# Mutating a minibinder against a CheW-like domain

The target was a CheW-like domain-containing protein from a Deltaproteobacteria bacterium.

Target sequence: MGLAEGLSYTMHLEVYLQAAVVRGVLATNQERLSNFLIVRQGEEVFSIKDATLESFNRKPVSVGADEYLIYMQEVFLIADLGSEGGTRQSGIDSLYVKKDRSKALFSVGPYLLQGNVHLLPGSPLHGLLMEKSQFIPVTEAMLVDRQDVGPRTYLVNRAKIGFMTAIGDGLIEF

Starting minibinder: SEPVLVAKLDGYSFIFNPKQKRLYILSNAPEDEDDGNNFYVDVETRKLYKYDPESGEFVEVSFDELPEGHRELVEEILR

Modelled complex:
Amino acid sequence: MGLAEGLSYTMHLEVYLQAAVVRGVLATNQERLSNFLIVRQGEEVFSIKDATLESFNRKPVSVGADEYLIYMQEVFLIADLGSEGGTRQSGIDSLYVKKDRSKALFSVGPYLLQGNVHLLPGSPLHGLLMEKSQFIPVTEAMLVDRQDVGPRTYLVNRAKIGFMTAIGDGLIEF
Amino acid sequence: SEPVLVAKLDGYSFIFNPKQKRLYILSNAPEDEDDGNNFYVDVETRKLYKYDPESGEFVEVSFDELPEGHRELVEEILR
Repeated sequence: MGLAEGLSYTMHLEVYLQAAVVRGVLATNQERLSNFLIVRQGEEVFSIKDATLESFNRKPVSVGADEYLIYMQEVFLIADLGSEGGTRQSGIDSLYVKKDRSKALFSVGPYLLQGNVHLLPGSPLHGLLMEKSQFIPVTEAMLVDRQDVGPRTYLVNRAKIGFMTAIGDGLIEF
Repeated sequence: SEPVLVAKLDGYSFIFNPKQKRLYILSNAPEDEDDGNNFYVDVETRKLYKYDPESGEFVEVSFDELPEGHRELVEEILR
């Protein structure tokens, strides 16, 4: 049995809901946030620890709590704020494929997001709409209305996309 | 009941989800370099599935689709 002994990661994230953001952490054995979501595809809820809530529509309720349960179907975006822990990465470049990068603008519920999507060579941008993955990674991404938080990777709930369009380098005026 | 990392091999993580009874084999490559070769084994049926971007679903494939080392590791994990 080849168990991976002692692997543990603490992922920092923000979960963007209709009118609130939950900021907290995940303790997990998965190295990537996208892999965390893949292995939980089809599950109704997941848990965020050491969480704080910022509400947009109601009087701000900045309540710290040990745990928030997040309904997956209510998620628009998840910001990947980085991870801690784990083991050293090995150099396994032969398993990597250089993907085509395309800059896109998304409407995702109440949010506008621009960033890079990654396509297998020769794949058209609309091919992302044919994928059944619940979340699409968008890298070096910025929320249009939150230019003060700098670029991040966001995982976009495909079911919540209102539109997606390719943009050129000149659309971004930061 | 939480998914458990069982092994790592060649930049892939082998993750067992006991609730789904699936052994996932997922790439750890950066998102802009991921080869898209994501698999799972259904532990009850012993069938291998590979993600197919064109259909948007995991579809059954032969175990010959796995690299030799990965197939051997799967067999060991499922013993």

All structures and binding effects described here were computed, and none was measured.

## 1. N17→R and E33→D

Binder N17, on strand 2, hydrogen-bonded to the backbone of target V39. Binder E33, in a loop, packed on target Y96 and paired backbones with V97. Together the mutations were predicted to impair binding, and the starting sequence remained the working design. No reliable pose emerged, though long arginine may have been unable to reproduce asparagine's short-range bond.

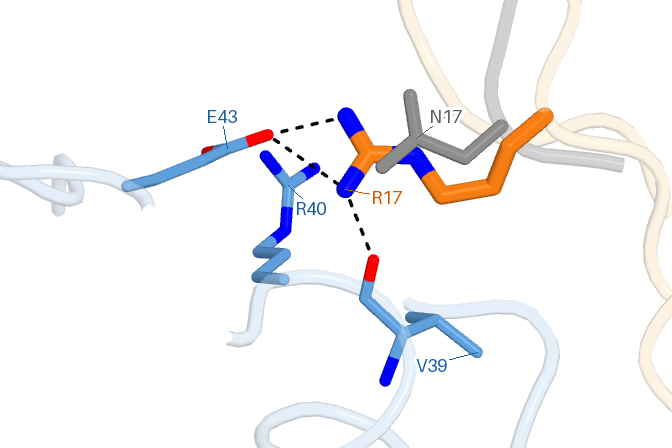
N17→R near target V39, R40 and E43, with the old side chain gray, the new one orange and target residues blue. The close-ups each come from a single predicted structure, whose polar contacts are dashed; the description keeps to bonds found in a majority of the models.

## 2. A7→M and N28→Y

Binder A7, on strand 1, grazed target G2 and A4, while loop residue N28 hydrogen-bonded to target E31 and N35. The modelled interaction got weaker, and both mutations were dropped. The binding geometry was uncertain, leaving crowding by either larger side chain only a possibility.

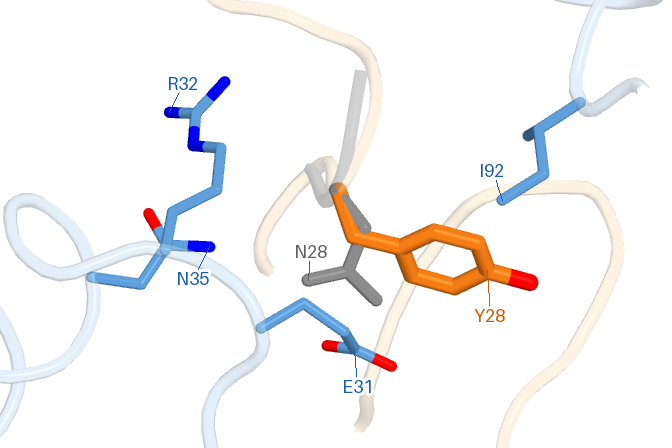
N28→Y with target E31, R32, N35 and I92.

## 3. P3→E and S27→W

Binder P3, in the opening loop, rested on target V39 and R40. S27, on strand 3, bonded through its backbone to target R32 and N35. This design was predicted to be neutral and was not kept. In a shifted pose, binder E3 bonded to target N29 and Q30, and W27 kept the bond to target N35 and packed on G91. Lost contacts with target V39 and R40 perhaps offset the additions.

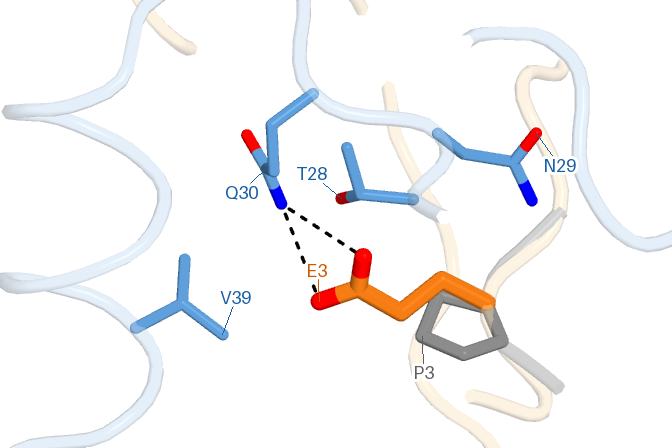
P3→E with target T28, N29, Q30 and V39, the old binder laid onto the new pose.

## 4. Y24→E and E31→F

Binder Y24, on strand 3, covered target I38 and V39. The binder's loop residue E31 formed a salt bridge with target R32, bonded to S34 and packed on P137 and T139. The result was a predicted loss, so the working design stood. No dependable pose was found, but a charge against hydrophobic residues and a ring replacing a salt bridge were both plausible liabilities.

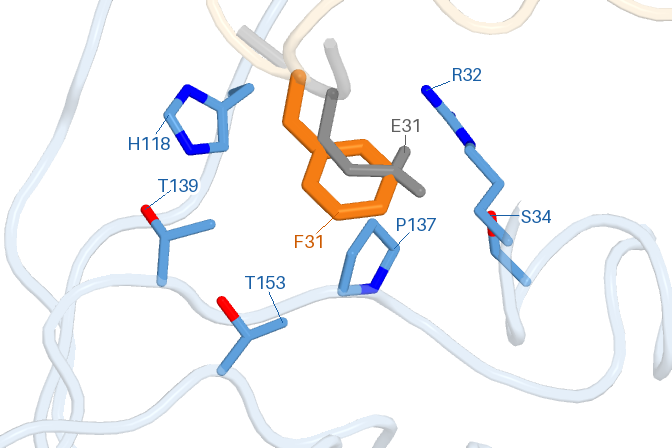
E31→F amid target R32, S34, H118, P137, T139 and T153.

## 5. P3→V and E76→L

Binder P3 lay against target V39 and R40, and E76, in the helix, touched target M1. Predicted binding was essentially unchanged, and neither mutation was retained. Valine preserved proline's packing, whereas leucine found no stable partner, suggesting that the contact with target M1 mattered little.

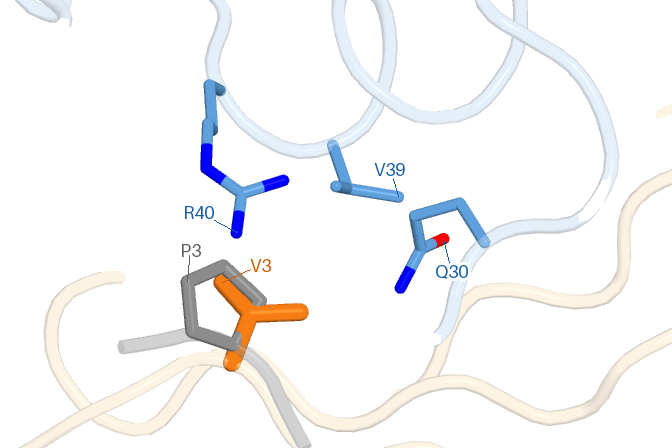
P3→V beside target Q30, V39 and R40.

## 6. I15→T, P30→S and S55→T

Binder I15, on strand 2, packed on target Q30 and V39. In the loops, P30 had no lasting contact and S55 brushed target M130 and K132. The modelled interaction got stronger, and this became the working design.

Binder T15 hydrogen-bonded to target Q30 while still packing on V39, and the other new residues made little or no contact. Elsewhere, binder N37, Y51 and G56 gained bonds to target L95, E131 and K132, respectively. Threonine's hydroxyl and methyl plausibly suited a partly polar site, although no mutation was tested alone.

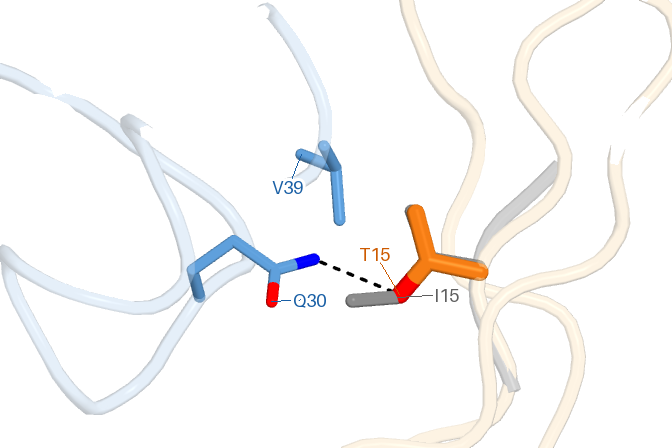
I15→T with target Q30 and V39.

## 7. P3→A and E68→P

Binder P3 still touched target V39 and R40, while helix residue E68 had no steady partner. The pair was predicted to be deleterious and was discarded. Alanine reached only target V39, and binder Y12 and N37 lost their bonds to the backbone of target L95. Proline made no steady contact but may have disturbed the helix.

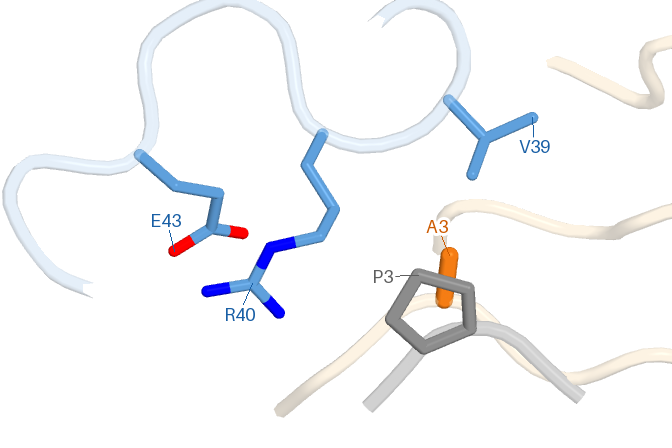
P3→A near target V39, R40 and E43.

## 8. P3→M, N28→H and E57→Y

Binder P3 packed on target V39 and R40, N28 leaned on target E31, and E57, on strand 7, formed a salt bridge with target K132. A large predicted loss followed, leaving design 6 in place. Tyrosine could not preserve the charge pair, but without a trustworthy pose the cause remained unresolved.

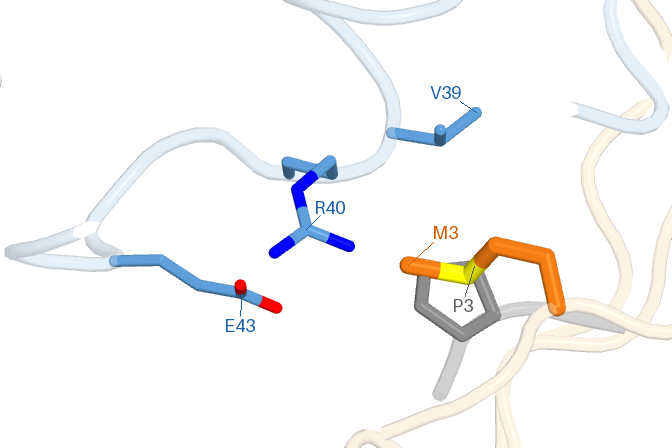
P3→M near target V39, R40 and E43.

## 9. N28→Y and A29→I

Binder N28 packed on target E31. Its loop neighbour A29 touched target Y96 and bonded through its backbone to target R32. These mutations were predicted to impair binding and were set aside. Tyrosine kept the packing, but isoleucine met target Q89 in place of alanine's partners, and binder Y12 lost its bond to target L95. The added bulk may have displaced the loop.

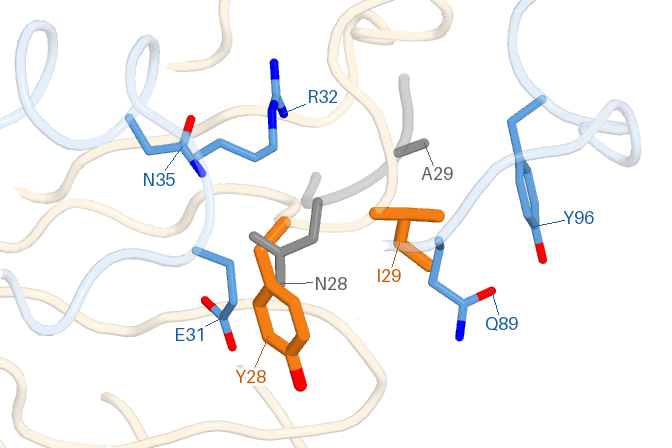
N28→Y and A29→I with target E31, R32, N35, Q89 and Y96.

## 10. D35→G, Y51→Q and F58→W

Binder D35, on strand 4, packed on target V97 and formed a salt bridge with K99. Y51, on strand 6, bonded to target E131, and F58, on strand 7, had no persistent contact. The design brought a large predicted gain and became the working design.

The pose shifted. Binder G35 paired backbones with target V97, Q51 grazed target S133, and W58 packed on target I38. Strand 1 gained contacts with target L3, A4 and L7, although some with L95 and Y96 disappeared. Backbone pairing and tryptophan's larger hydrophobic surface may both have contributed.

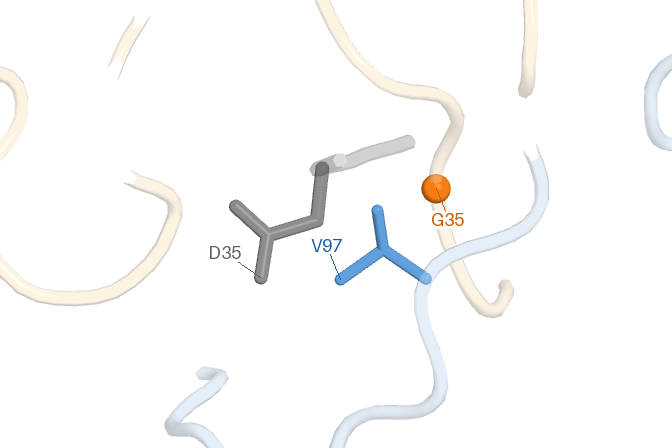
D35→G beside target V97, the old binder laid onto the new pose.

## 11. T15→S, L26→F and D34→S

Binder T15 contacted target Q30 and V39, and L26, on strand 3, packed on target N35 and I38. D34, on strand 4, bonded to target Y96 and the K99 backbone and touched K98. The modelled interaction got much weaker, so design 10 stayed.

In a shifted pose, binder S15 bonded to target Q30 but no longer packed on V39, F26 extended onto target V39, and S34 moved to target H118. Losing threonine's methyl or crowding the interface with a ring could have been responsible.

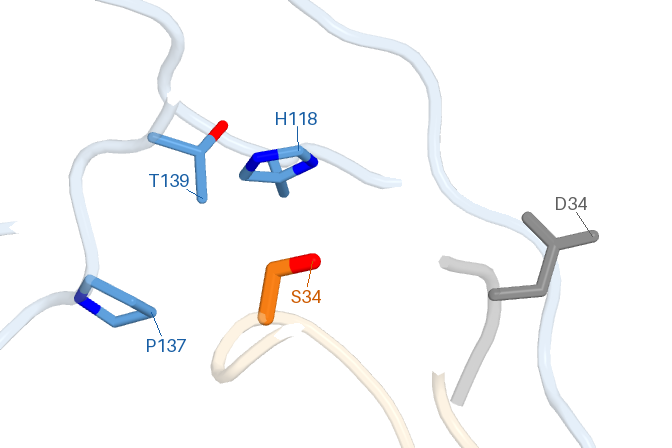
D34→S with target H118, P137 and T139, the old binder laid onto the new pose.

## 12. L26→F and G35→E

Binder L26 sat against target N35 and I38, and G35 paired backbones with target V97. The mutations were predicted to impair binding severely, and neither was kept. Glutamate retained the pairing and restored a salt bridge to target K99. Phenylalanine again reached target V39, and binder position 15 again lost its packing there. That repetition suggested the ring intruded on its neighbour, though it was never tested alone.

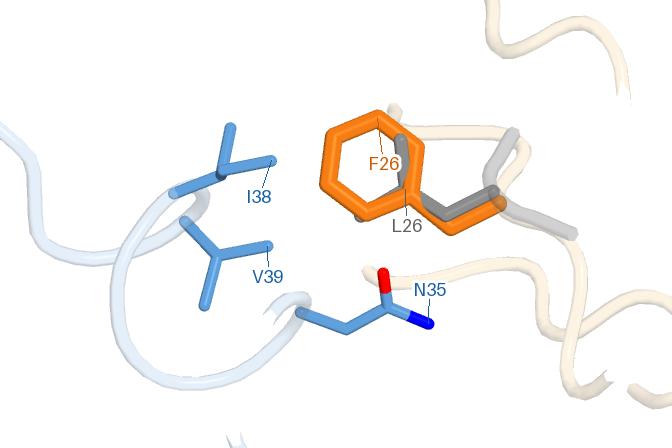
L26→F against target N35, I38 and V39.

## 13. E33→A and G35→F

Binder E33 now only skimmed target R88, and G35 offered just its backbone to target V97. This combination was predicted to be beneficial and became the working design.

Alanine had no stable contact, while phenylalanine kept the pairing and packed on target K99 and H118. Binder Y12 and P53 gained bonds to target L95 and K99, respectively. The ring may have suited the lysine's aliphatic stem and the histidine ring, although alanine's share was unknown.

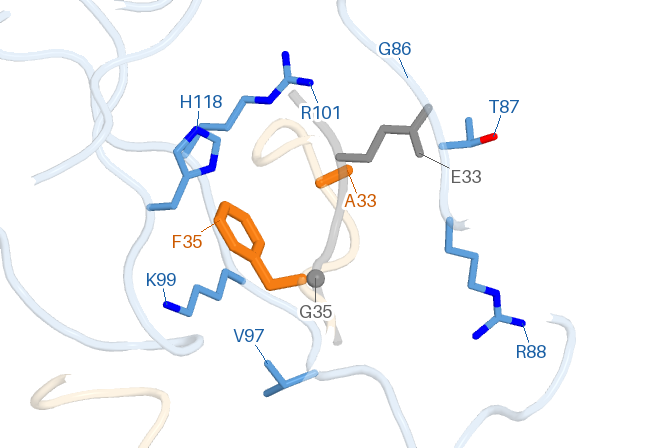
G35→F and E33→A with target G86, T87, R88, V97, K99, R101 and H118.

## 14. K8→Y, Y24→F and F39→L

Binder K8, on strand 1, bonded to target Y9 and formed a salt bridge with target E31. Y24 covered target I38 and V39, and F39, on strand 5, packed on target L95. Predicted binding fell sharply, and the design was discarded. Binder F24 kept its packing, but Y8 had no lasting contact and L39 hardly reached target L95. The lost charge pair and reduced hydrophobic contact were the likeliest causes.

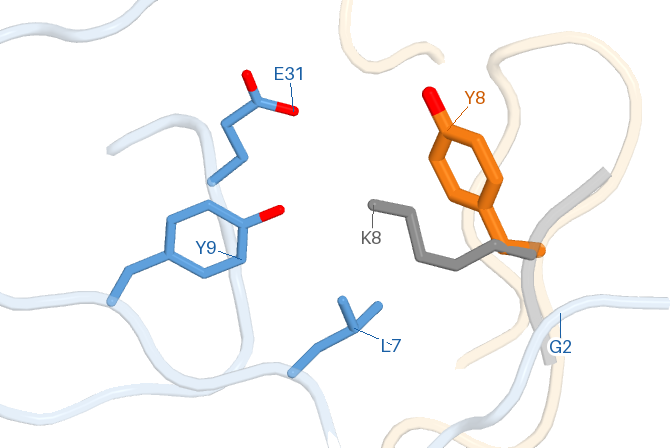
K8→Y with target G2, L7, Y9 and E31.

## 15. K8→H and G11→S

Binder K8 engaged target Y9 and E31, while loop residue G11 lightly touched target Q89. There was a predicted loss, and design 13 was retained. Histidine paired backbones with target G2 and packed on A4, L7 and Q89, and serine met target G91. Binder Y12 left target L95 for D93. These contacts apparently could not replace the lost salt bridge and leucine packing.

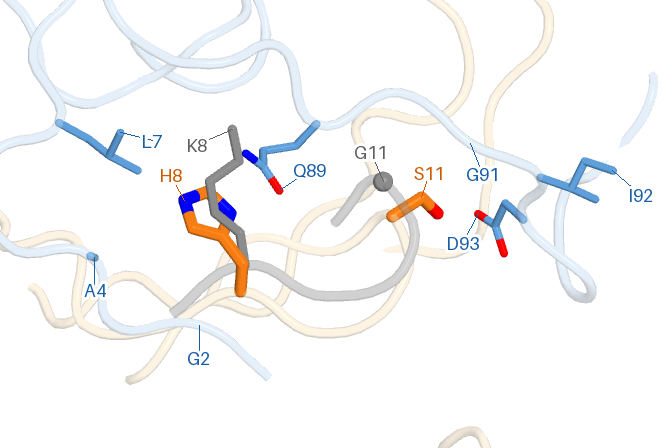
K8→H and G11→S with target G2, A4, L7, Q89, G91, I92 and D93.

## 16. Y12→I, A29→W and H70→W

Binder Y12, on strand 2, packed on target L95 and bonded to its backbone. A29 bonded to target R32, and helix residue H70 grazed target L95. The modelled interaction got weaker, and the mutations were dropped.

Binder W29 added packing on target Q89, S90 and Y96, and W70 on target I92 and L95. Isoleucine kept tyrosine's packing but not its hydrogen bond, and binder V6 lost its backbone pairing with target A4. Those bonds may have outweighed the added surface.

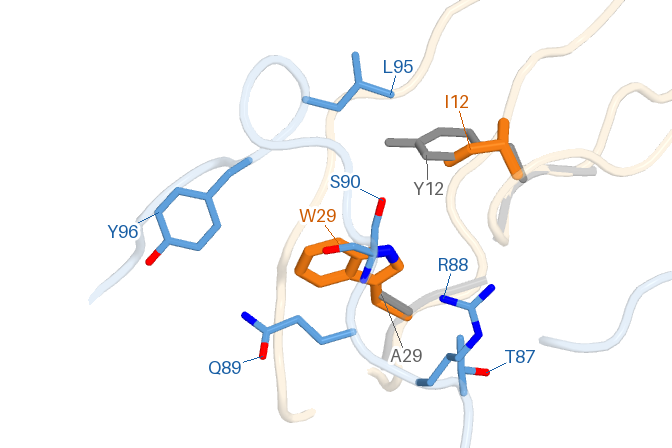
A29→W and Y12→I with target T87, R88, Q89, S90, L95 and Y96.

## What the predictions favor

Design 13 was the best overall, with a confidently modelled interface and a large predicted gain over the start. It carried I15→T, P30→S, E33→A, D35→F, Y51→Q, S55→T and F58→W.

Final minibinder: SEPVLVAKLDGYSFTFNPKQKRLYILSNASEDADFGNNFYVDVETRKLYKQDPETGEWVEVSFDELPEGHRELVEEILR

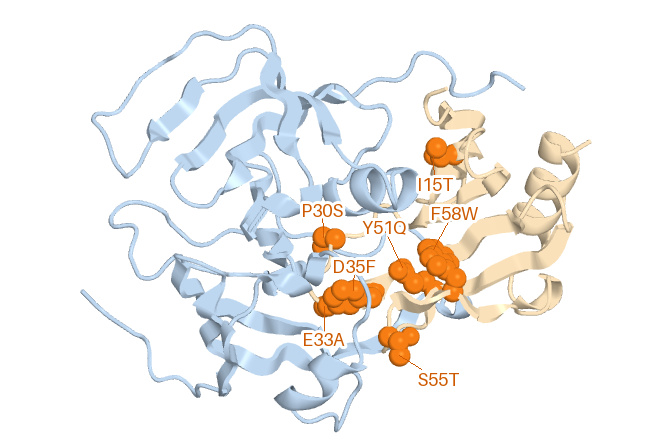
The final complex, with the target pale blue, the binder pale orange and side chains differing from the start as orange spheres.

Because mutations came in groups, individual preferences remained inferences. The predictions favored hydrophobic cover for target I38 and V39, supplied by binder Y24, L26 and W58, with a small, partly polar T15 reaching target Q30. Target L95 suited the aromatic binder residues Y12 and F39, plus hydrogen bonds to its backbone. At binder position 35, the predictions favored backbone pairing with target V97 and a ring against K99 and H118. Complementary charges were worth preserving, with binder K8 facing target E31 and binder E31 facing target R32.

The predictions argued against phenylalanine at binder position 26, larger residues at 28 and 29, a charge at 24, and replacing the lysine at 8. Extra contacts offered no assurance of a predicted gain when existing hydrogen bonds or packing were lost.